Designing a nanobody against a PilT domain protein

The target is a PilT domain protein from Sphingobacteriaceae: MDSKVFLDANFLLDFLLKRKGYDIAFQLLSLAQKRKIKAFTNPSIIQTISFYLQKNFDPTISKVLLLELLKILTIVETDQETILNALNSPIKDIEDAIHYYTVLKHQLDYLITNDIDFLKLDSSLISIKTPTDFLKLFQD

The starting binder is a nanobody, numbered sequentially along its chain: EVQLVESGGGLVQAGGSLGLSCSASGLILAASDTGWYRQAPGKQREFVARITRFGEIDYADTVKGRFTISRDNAKNTVYLQMNSLKPEDTAVYYCSSGIFFSSEYWGQGTLVTVSS

In silico complex, binder last:
């Protein structure tokens, strides 16, 4: 069974904009392209990365990059119940809470982030890893 | 359908210059990483030059200072200007391009022959 992995905006921007962390992001997304993992994101993350892409590229190029990315990623949706669960949780950052509960709702295995506060939420319910630490677990 | 078409190959004397073009259809080169590779008879295909969608450029050591890669986004075309040509530059030159995973598409090649 292939690991189901949720990818946040900063991870995807490292890849799309060739920022610091590009090499690691490339390795992880290569696994997704080769169908060795199943990679997921959500519509709000697409909106976020679209905003930053358009600071670097015109809308035509930005659309091409997003369409190509979606050949590798699958969108999972967040319903009202999931948002209500996130808002009632003790997680302070609302965006992180919504992503956390989206991952739970869709029974994904991993959430990948470099956000230090989000990494503290690592637990037996959801494995939250940096891209580097995830790749170490996969490389065996 | 993606097509990459190289042109500009030919016969040139050592020390001369030649310009190659790679025109694309079905792929926007401004969104792509595009490169030139070459293959001499009986040898492995080798990297020559690459330009990324950000305009970052990389060259093989054997051509640095002699070759220049560039891109014209309006014409959807990538160029390789080859100066100070040597007989060892004789090869079929291939254009290759891809958006995220480079070398996804290849042209048919254009022959460059450098006579001594």
């Amino acid at each position: 069974m292939d690991s189901k992995v949720f990818l946040d905006a900063n991870f995807l921007l490292d890849f799309l904009l060739k920022r610091k962390g590009y090499d690691i992001a490339f390795q992880l997304l290569s696994l997704a392209q080769k169908r060795k993992i199943k990679a997921f994101t959500n519509p709000s993350i697409i909106q976020t990365i679209s905003f930053y892409l358009q600071k670097n590229f015109d809308p035509t190029i930005s659309k091409v990059l997003l369409l190509e990315l979606l050949k590798i990623l699958t969108i999972v949706e967040t319903d009202q119940e999931t948002i209500l669960n996130a808002l009632n949780s003790p997680i302070k950052d609302i965006e992180d809470a919504i992503h956390y509960y989206t991952v739970l709702k869709h029974q994904l295995d991993y959430l990948i982030t470099n956000d230090i506060d989000f990494l503290k939420l690592d637990s037996s319910l959801i494995s939250i890893k940096t891209p580097t630490d995830f790749l170490k677990l996969f490389q065996d | 359908e993606v097509q990459l078409v190289e042109s500009g190959g030919g016969l040139v004397q050592a020390g001369g210059s030649l310009g190659l073009s790679c025109s694309a259809s079905g792929l926007i080169l401004a969104a792509s990483d595009t490169g030139w590779y070459r293959q001499a008879p009986g040898k492995q295909r080798e990297f020559v030059a690459r330009i990324t969608r950000f305009g970052e450029i990389d060259y093989a050591d054997t051509v640095k200072g002699r070759f220049t890669i560039s891109r014209d986004n309006a014409k959807n075309t990538v160029y390789l200007q080859m100066n100070s040509l040597k007989p060892e530059d004789t090869a079929v030159y291939y254009c290759s391009s891809g958006i995220f995973f480079s070398s996804e598409y290849w042209g048919q090649g254009t022959l460059v022959t450098v006579s001594s």

Nothing here is measured; all structures and outcomes are computed predictions.

Step 1. Carrying R53K, the binder is predicted to hold the target more strongly than the starting design does. In CDR2, R53 touches target F57 and hydrogen bonds to the backbone of target L16, but puts its positive charge near target K18. Lysine gives up the hydrogen bond, avoids that close approach, and lies against target F57 and L65. Less repulsion and more nonpolar contact probably outweigh the lost bond. This variant becomes the current lead.

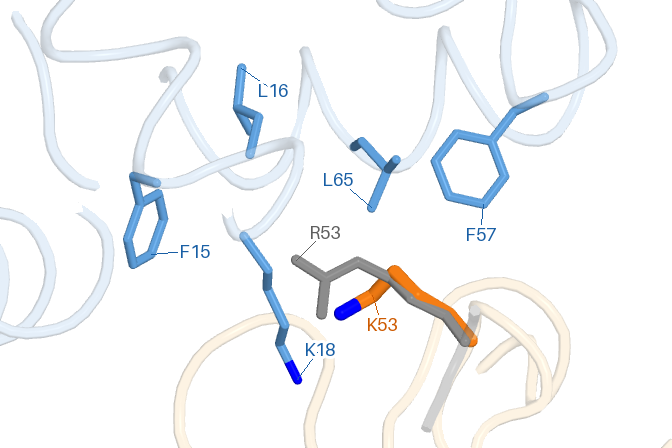
R53K, with the old side chain in gray, the new one in orange, and target F15, L16, K18, F57 and L65 in blue. Throughout, dashed lines are the polar contacts of just the one model drawn; some don't hold up in repeat predictions, and the text doesn't count them.

Step 2. A31S is evaluated for its effect on binding, and the prediction is strongly unfavorable. The methyl group of A31, in CDR1, rests on target I61 and V64. With serine, the binder cannot be placed reliably, so its new contacts are unknown. A hydroxyl may be costly to bury against these nonpolar helix residues.

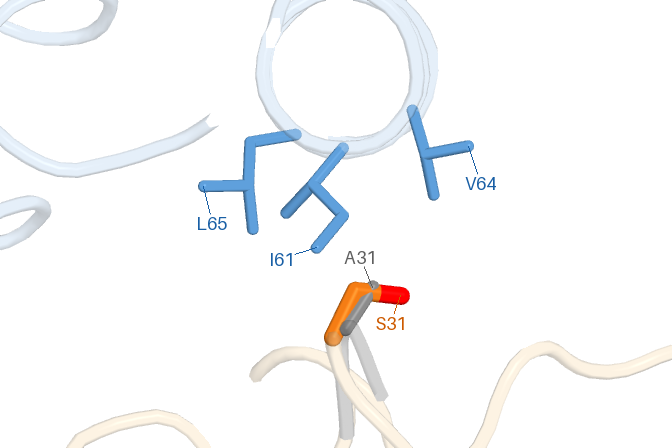
A31S beside target I61, V64 and L65.

Step 3. Of the current lead and the F54P/F100L variant, the better predicted binder is the lead. In CDR2, F54 touches target L17, K18 and F57, whereas proline reaches only F57. In CDR3, F100 sits among target F15, L16, L65, E68 and L69, and leucine loses L16 and L65. Binder I99 and F101 pick up target V64 and F15, respectively, apparently too little to replace two aromatic rings. Either change could account for the loss.

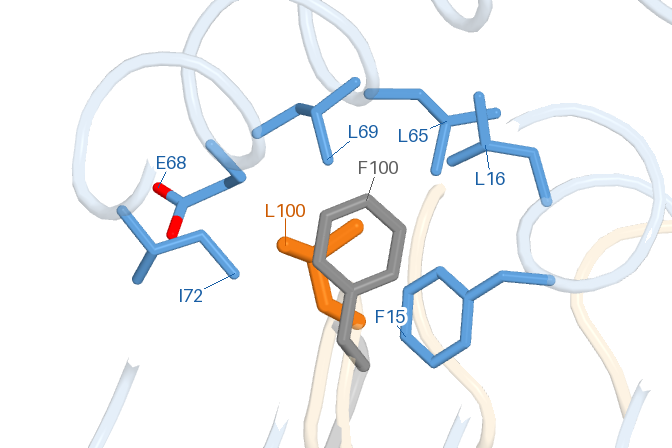
F100L among target F15, L16, L65, E68, L69 and I72.

Step 4. In the presence of F101Y, predicted binding is diminished. In the starting design, this CDR3 phenylalanine lies against target F26, L29, S30, Q33 and I72, all in helices. Tyrosine adds only a hydroxyl, yet no dependable model of the complex results. Perhaps the site lacks room or a hydrogen-bonding partner at the tip of the ring.

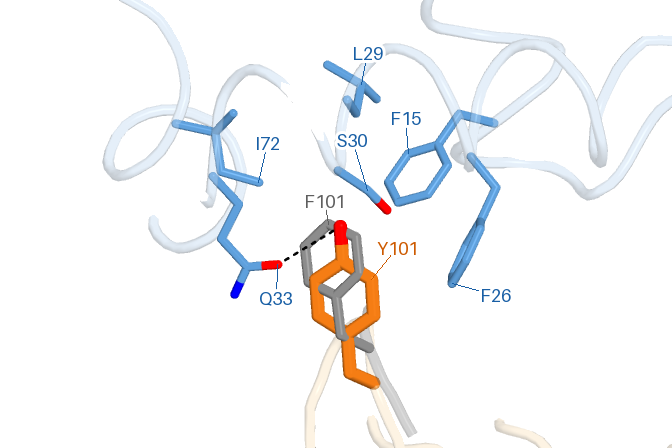
F101Y with target F26, L29, S30, Q33 and I72.

Step 5. Swapping in I99P is expected to leave a weaker binder than the current lead. Both side chains touch target E68, and the variant even loses a close approach between like charges, binder E104 and target E68. The contacts therefore do not explain the result. Proline restricts the backbone and lacks an amide hydrogen, which may disturb CDR3.

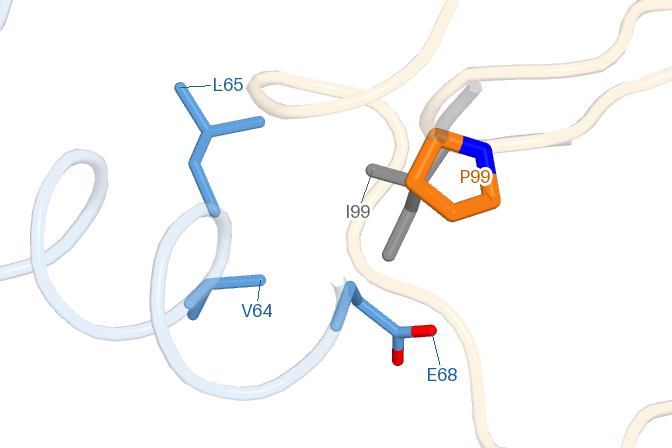
I99P near target V64, L65 and E68.

Step 6. If the binder undergoes F54W, its complex is predicted to form more readily. Phenylalanine touches target L17, K18 and F57. Tryptophan keeps the latter two, reaches target L16 and Y22, and hydrogen bonds to the L16 backbone. Its indole offers a broader surface and an NH donor that phenylalanine lacks, and both plausibly help. The current lead is now R53K/F54W.

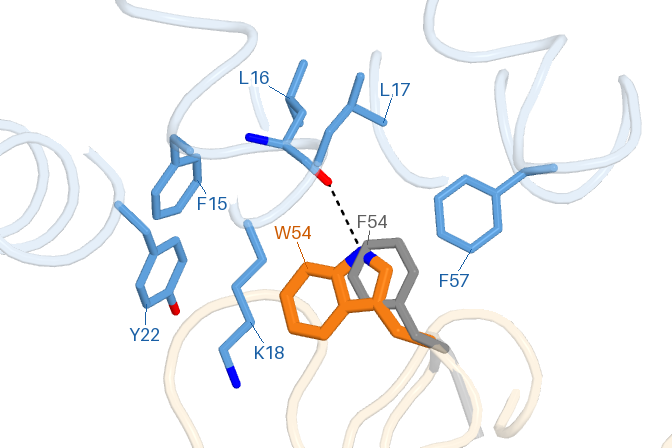
F54W among target L16, L17, K18, Y22 and F57.

Step 7. Carrying I99L/F101H, the binder has a far weaker modelled interaction than the current lead. In the lead, I99 meets target E68, and F101 covers target F26, S30, Q33 and I72. The variant has no trustworthy placement to compare. Histidine, smaller and more polar than phenylalanine, may suit that patch poorly, but its effect cannot be separated from the leucine's.

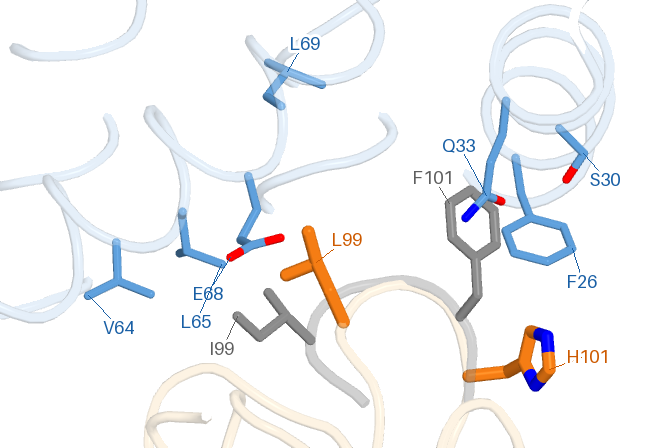
I99L/F101H with target F26, S30, Q33, V64 and E68.

Step 8. For A30N/F101M, the computed effect on binding is strongly unfavorable. Binder A30 only grazes target I61, while F101 spreads over the patch around target F26 and I72. Where the variant would sit is uncertain. Methionine is nonpolar but flexible, and may be a poor substitute for a flat ring, although the asparagine could also be responsible.

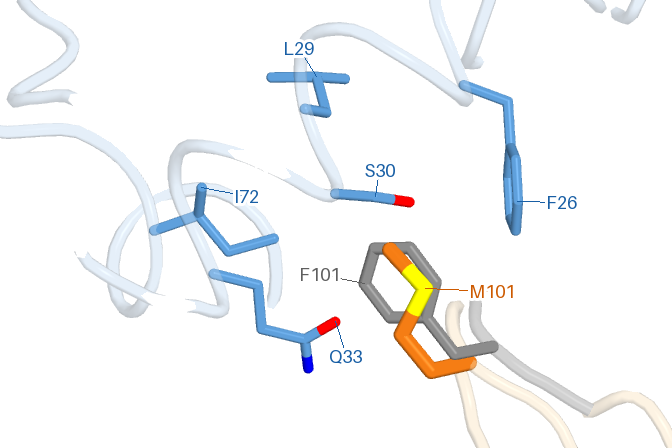
F101M with target F26, L29, S30, Q33 and I72.

Step 9. Between the current lead and the A31W/F101H variant, the prediction favors the lead by a wide margin. The changes put a very large side chain where alanine meets target I61 and V64, and again remove the phenyl ring from target F26 and its neighbors. No clear bound arrangement emerges. Crowding at binder position 31 is plausible, but F101H also appears in step 7 and might explain the loss alone.

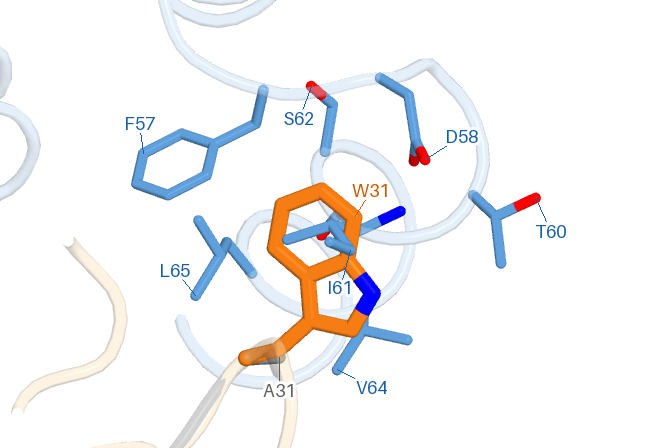
A31W laid onto the earlier design's pose, near target F57, T60, I61, V64 and L65.

Step 10. With I28V/A30G present, modelled binding appears enhanced. Both CDR1 residues shrink, yet V28 settles against target V64, which I28 only brushes. G30, like the alanine before it, hardly reaches target I61, and binder A31 gains contact with target L65. Trimming the loop may let it sit closer to the helix, though neither change can be credited alone. Both join the current lead.

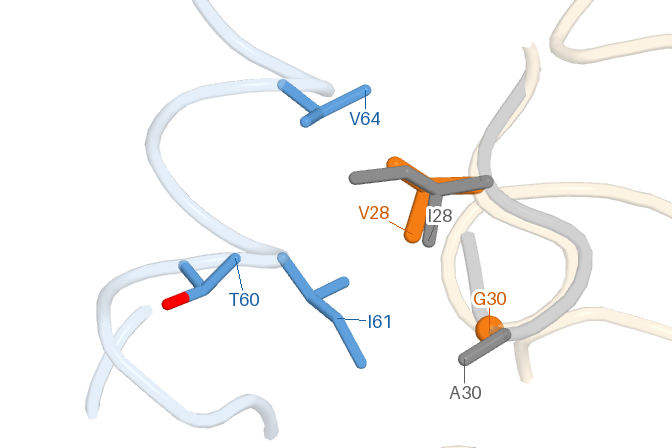
I28V/A30G beside target T60, I61 and V64.

Step 11. Swapping in W54Q is predicted to weaken the binder. In the current lead, W54 spans target L16, L17, K18, Y22 and F57 and hydrogen bonds to the L16 backbone. Glutamine retains only the F57 contact. Target K18 switches its salt bridge from binder E56 to binder D33, and binder F101 loses target L29. Glutamine can donate hydrogen bonds, so having a donor seems insufficient without the ring's shape and surface.

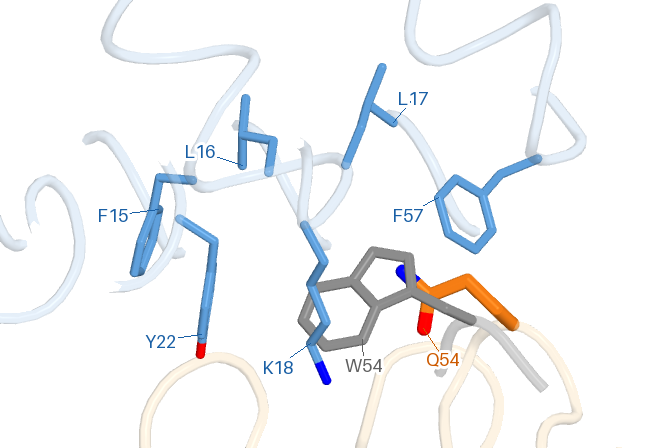
W54Q among target L16, L17, K18, Y22 and F57.

Step 12. If the binder takes on K53L/I57T, the complex is expected to form more readily. Leucine touches target F57 and L65 just as lysine does, but carries no charge, which probably suits these nonpolar partners. Binder position 57 makes no lasting contact as either isoleucine or threonine, though an indirect contribution remains possible. Elsewhere, binder S102 gains a hydrogen bond to target E68, and binder W54 loses target F57. Both changes enter the current lead.

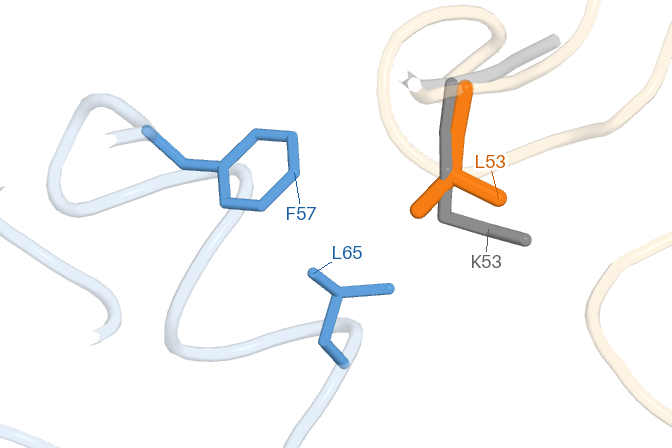
K53L beside target F57 and L65.

Step 13. Carrying V28I/W54F, which restores two starting residues, the binder is predicted to engage far more weakly than the current lead. Isoleucine still meets target V64. Phenylalanine keeps target L17 and K18 and picks up F57, but loses L16, Y22 and the backbone hydrogen bond. Target K18 again trades binder E56 for D33. Step 6 suggests that losing tryptophan matters, though V28I may add to the cost.

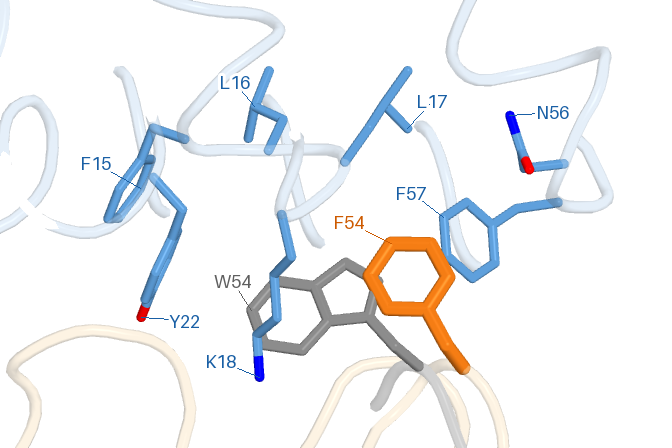
W54F among target L16, L17, K18, Y22 and F57.

Step 14. W54L is assessed against the current lead, and its predicted effect on binding is unfavorable. Leucine touches target L17, K18, N56 and F57, missing tryptophan's hydrogen bond and its contacts with target L16 and Y22. Target K18 now touches binder L53 and pairs with binder D33 instead of E56. Nonpolar character alone seems not to replace the indole.

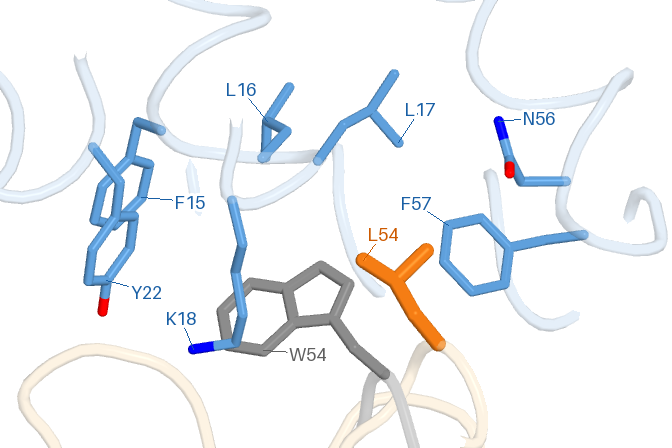
W54L among target L16, L17, K18, Y22, N56 and F57.

Step 15. Of the current lead and the S32A variant, neither is clearly the better predicted binder. This CDR1 position makes no persistent contact with the target as serine or alanine, so the hydroxyl appears dispensable. The lead keeps S32.

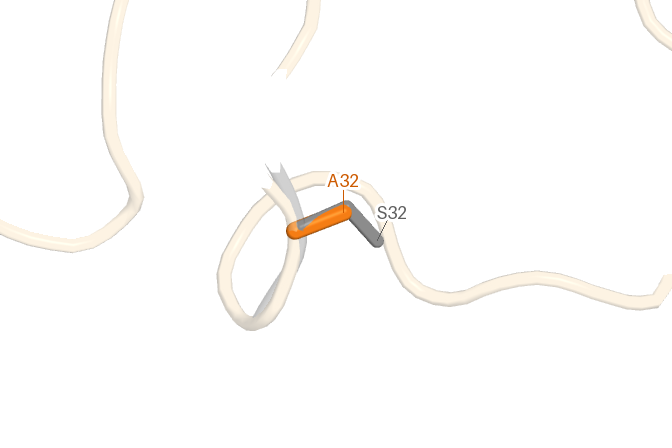
S32A, with no target residue close enough to draw.

Step 16. In the presence of D58T, computed binding appears essentially unaffected. Neither aspartate nor threonine at this CDR2 position engages the target consistently, which probably explains why removing the charge matters little. The lead keeps D58.

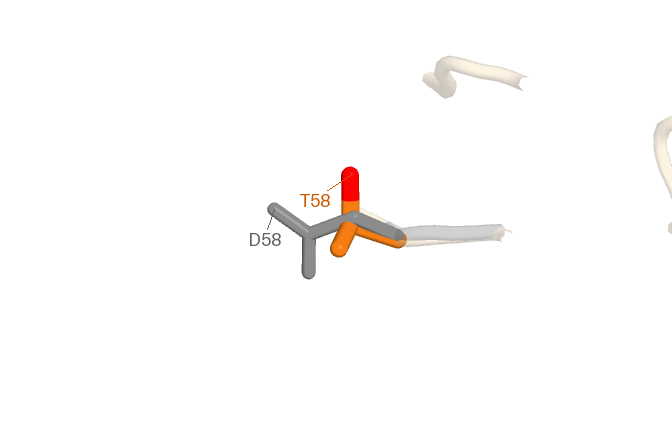
D58T, with no target residue near enough to show.

The best design overall carries I28V/A30G/R53L/F54W/I57T and is predicted to bind far better than the start, with a confidently modelled interface: EVQLVESGGGLVQAGGSLGLSCSASGLVLGASDTGWYRQAPGKQREFVARITLWGETDYADTVKGRFTISRDNAKNTVYLQMNSLKPEDTAVYYCSSGIFFSSEYWGQGTLVTVSS

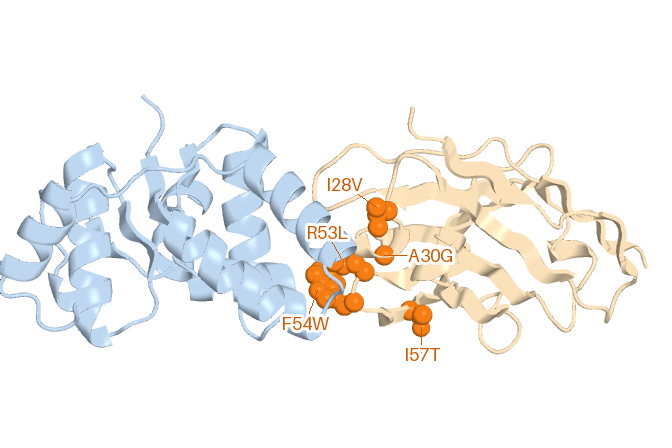
The whole final complex, with the target in pale blue, the binder in pale orange, and side chains that differ from the start as orange spheres.

The predictions favor a largely nonpolar interface built around three aromatic binder residues. Tryptophan at 54 covers target L16, L17, K18 and Y22 and hydrogen bonds to the L16 backbone, outperforming phenylalanine, leucine and glutamine. F100 lies among target F15, L16, L65, E68 and L69, and F101 covers target F15, F26, L29, S30, Q33 and I72. Every variant replacing either phenylalanine fares worse, although only F101Y tests such a change alone.

Around these rings, the predictions favor compact nonpolar side chains: leucine at 53 against target F57 and L65, alanine at 31 against target V64 and L65, and valine at 28 against target V64, accompanied by glycine at 30. Support for binder L53, V28 and G30 comes from paired changes. Binder I99 rests on target E68, while binder S102 hydrogen bonds to that glutamate and binder E56 forms a salt bridge with target K18; these two polar contacts are not tested directly.

The predictions argue against arginine at binder position 53 near target K18, a hydroxyl at 31 or 101, proline at 99, and, less certainly, bulk at 31. The changes tried at binder positions 32 and 58, which lack stable contacts, offer no clear predicted gain.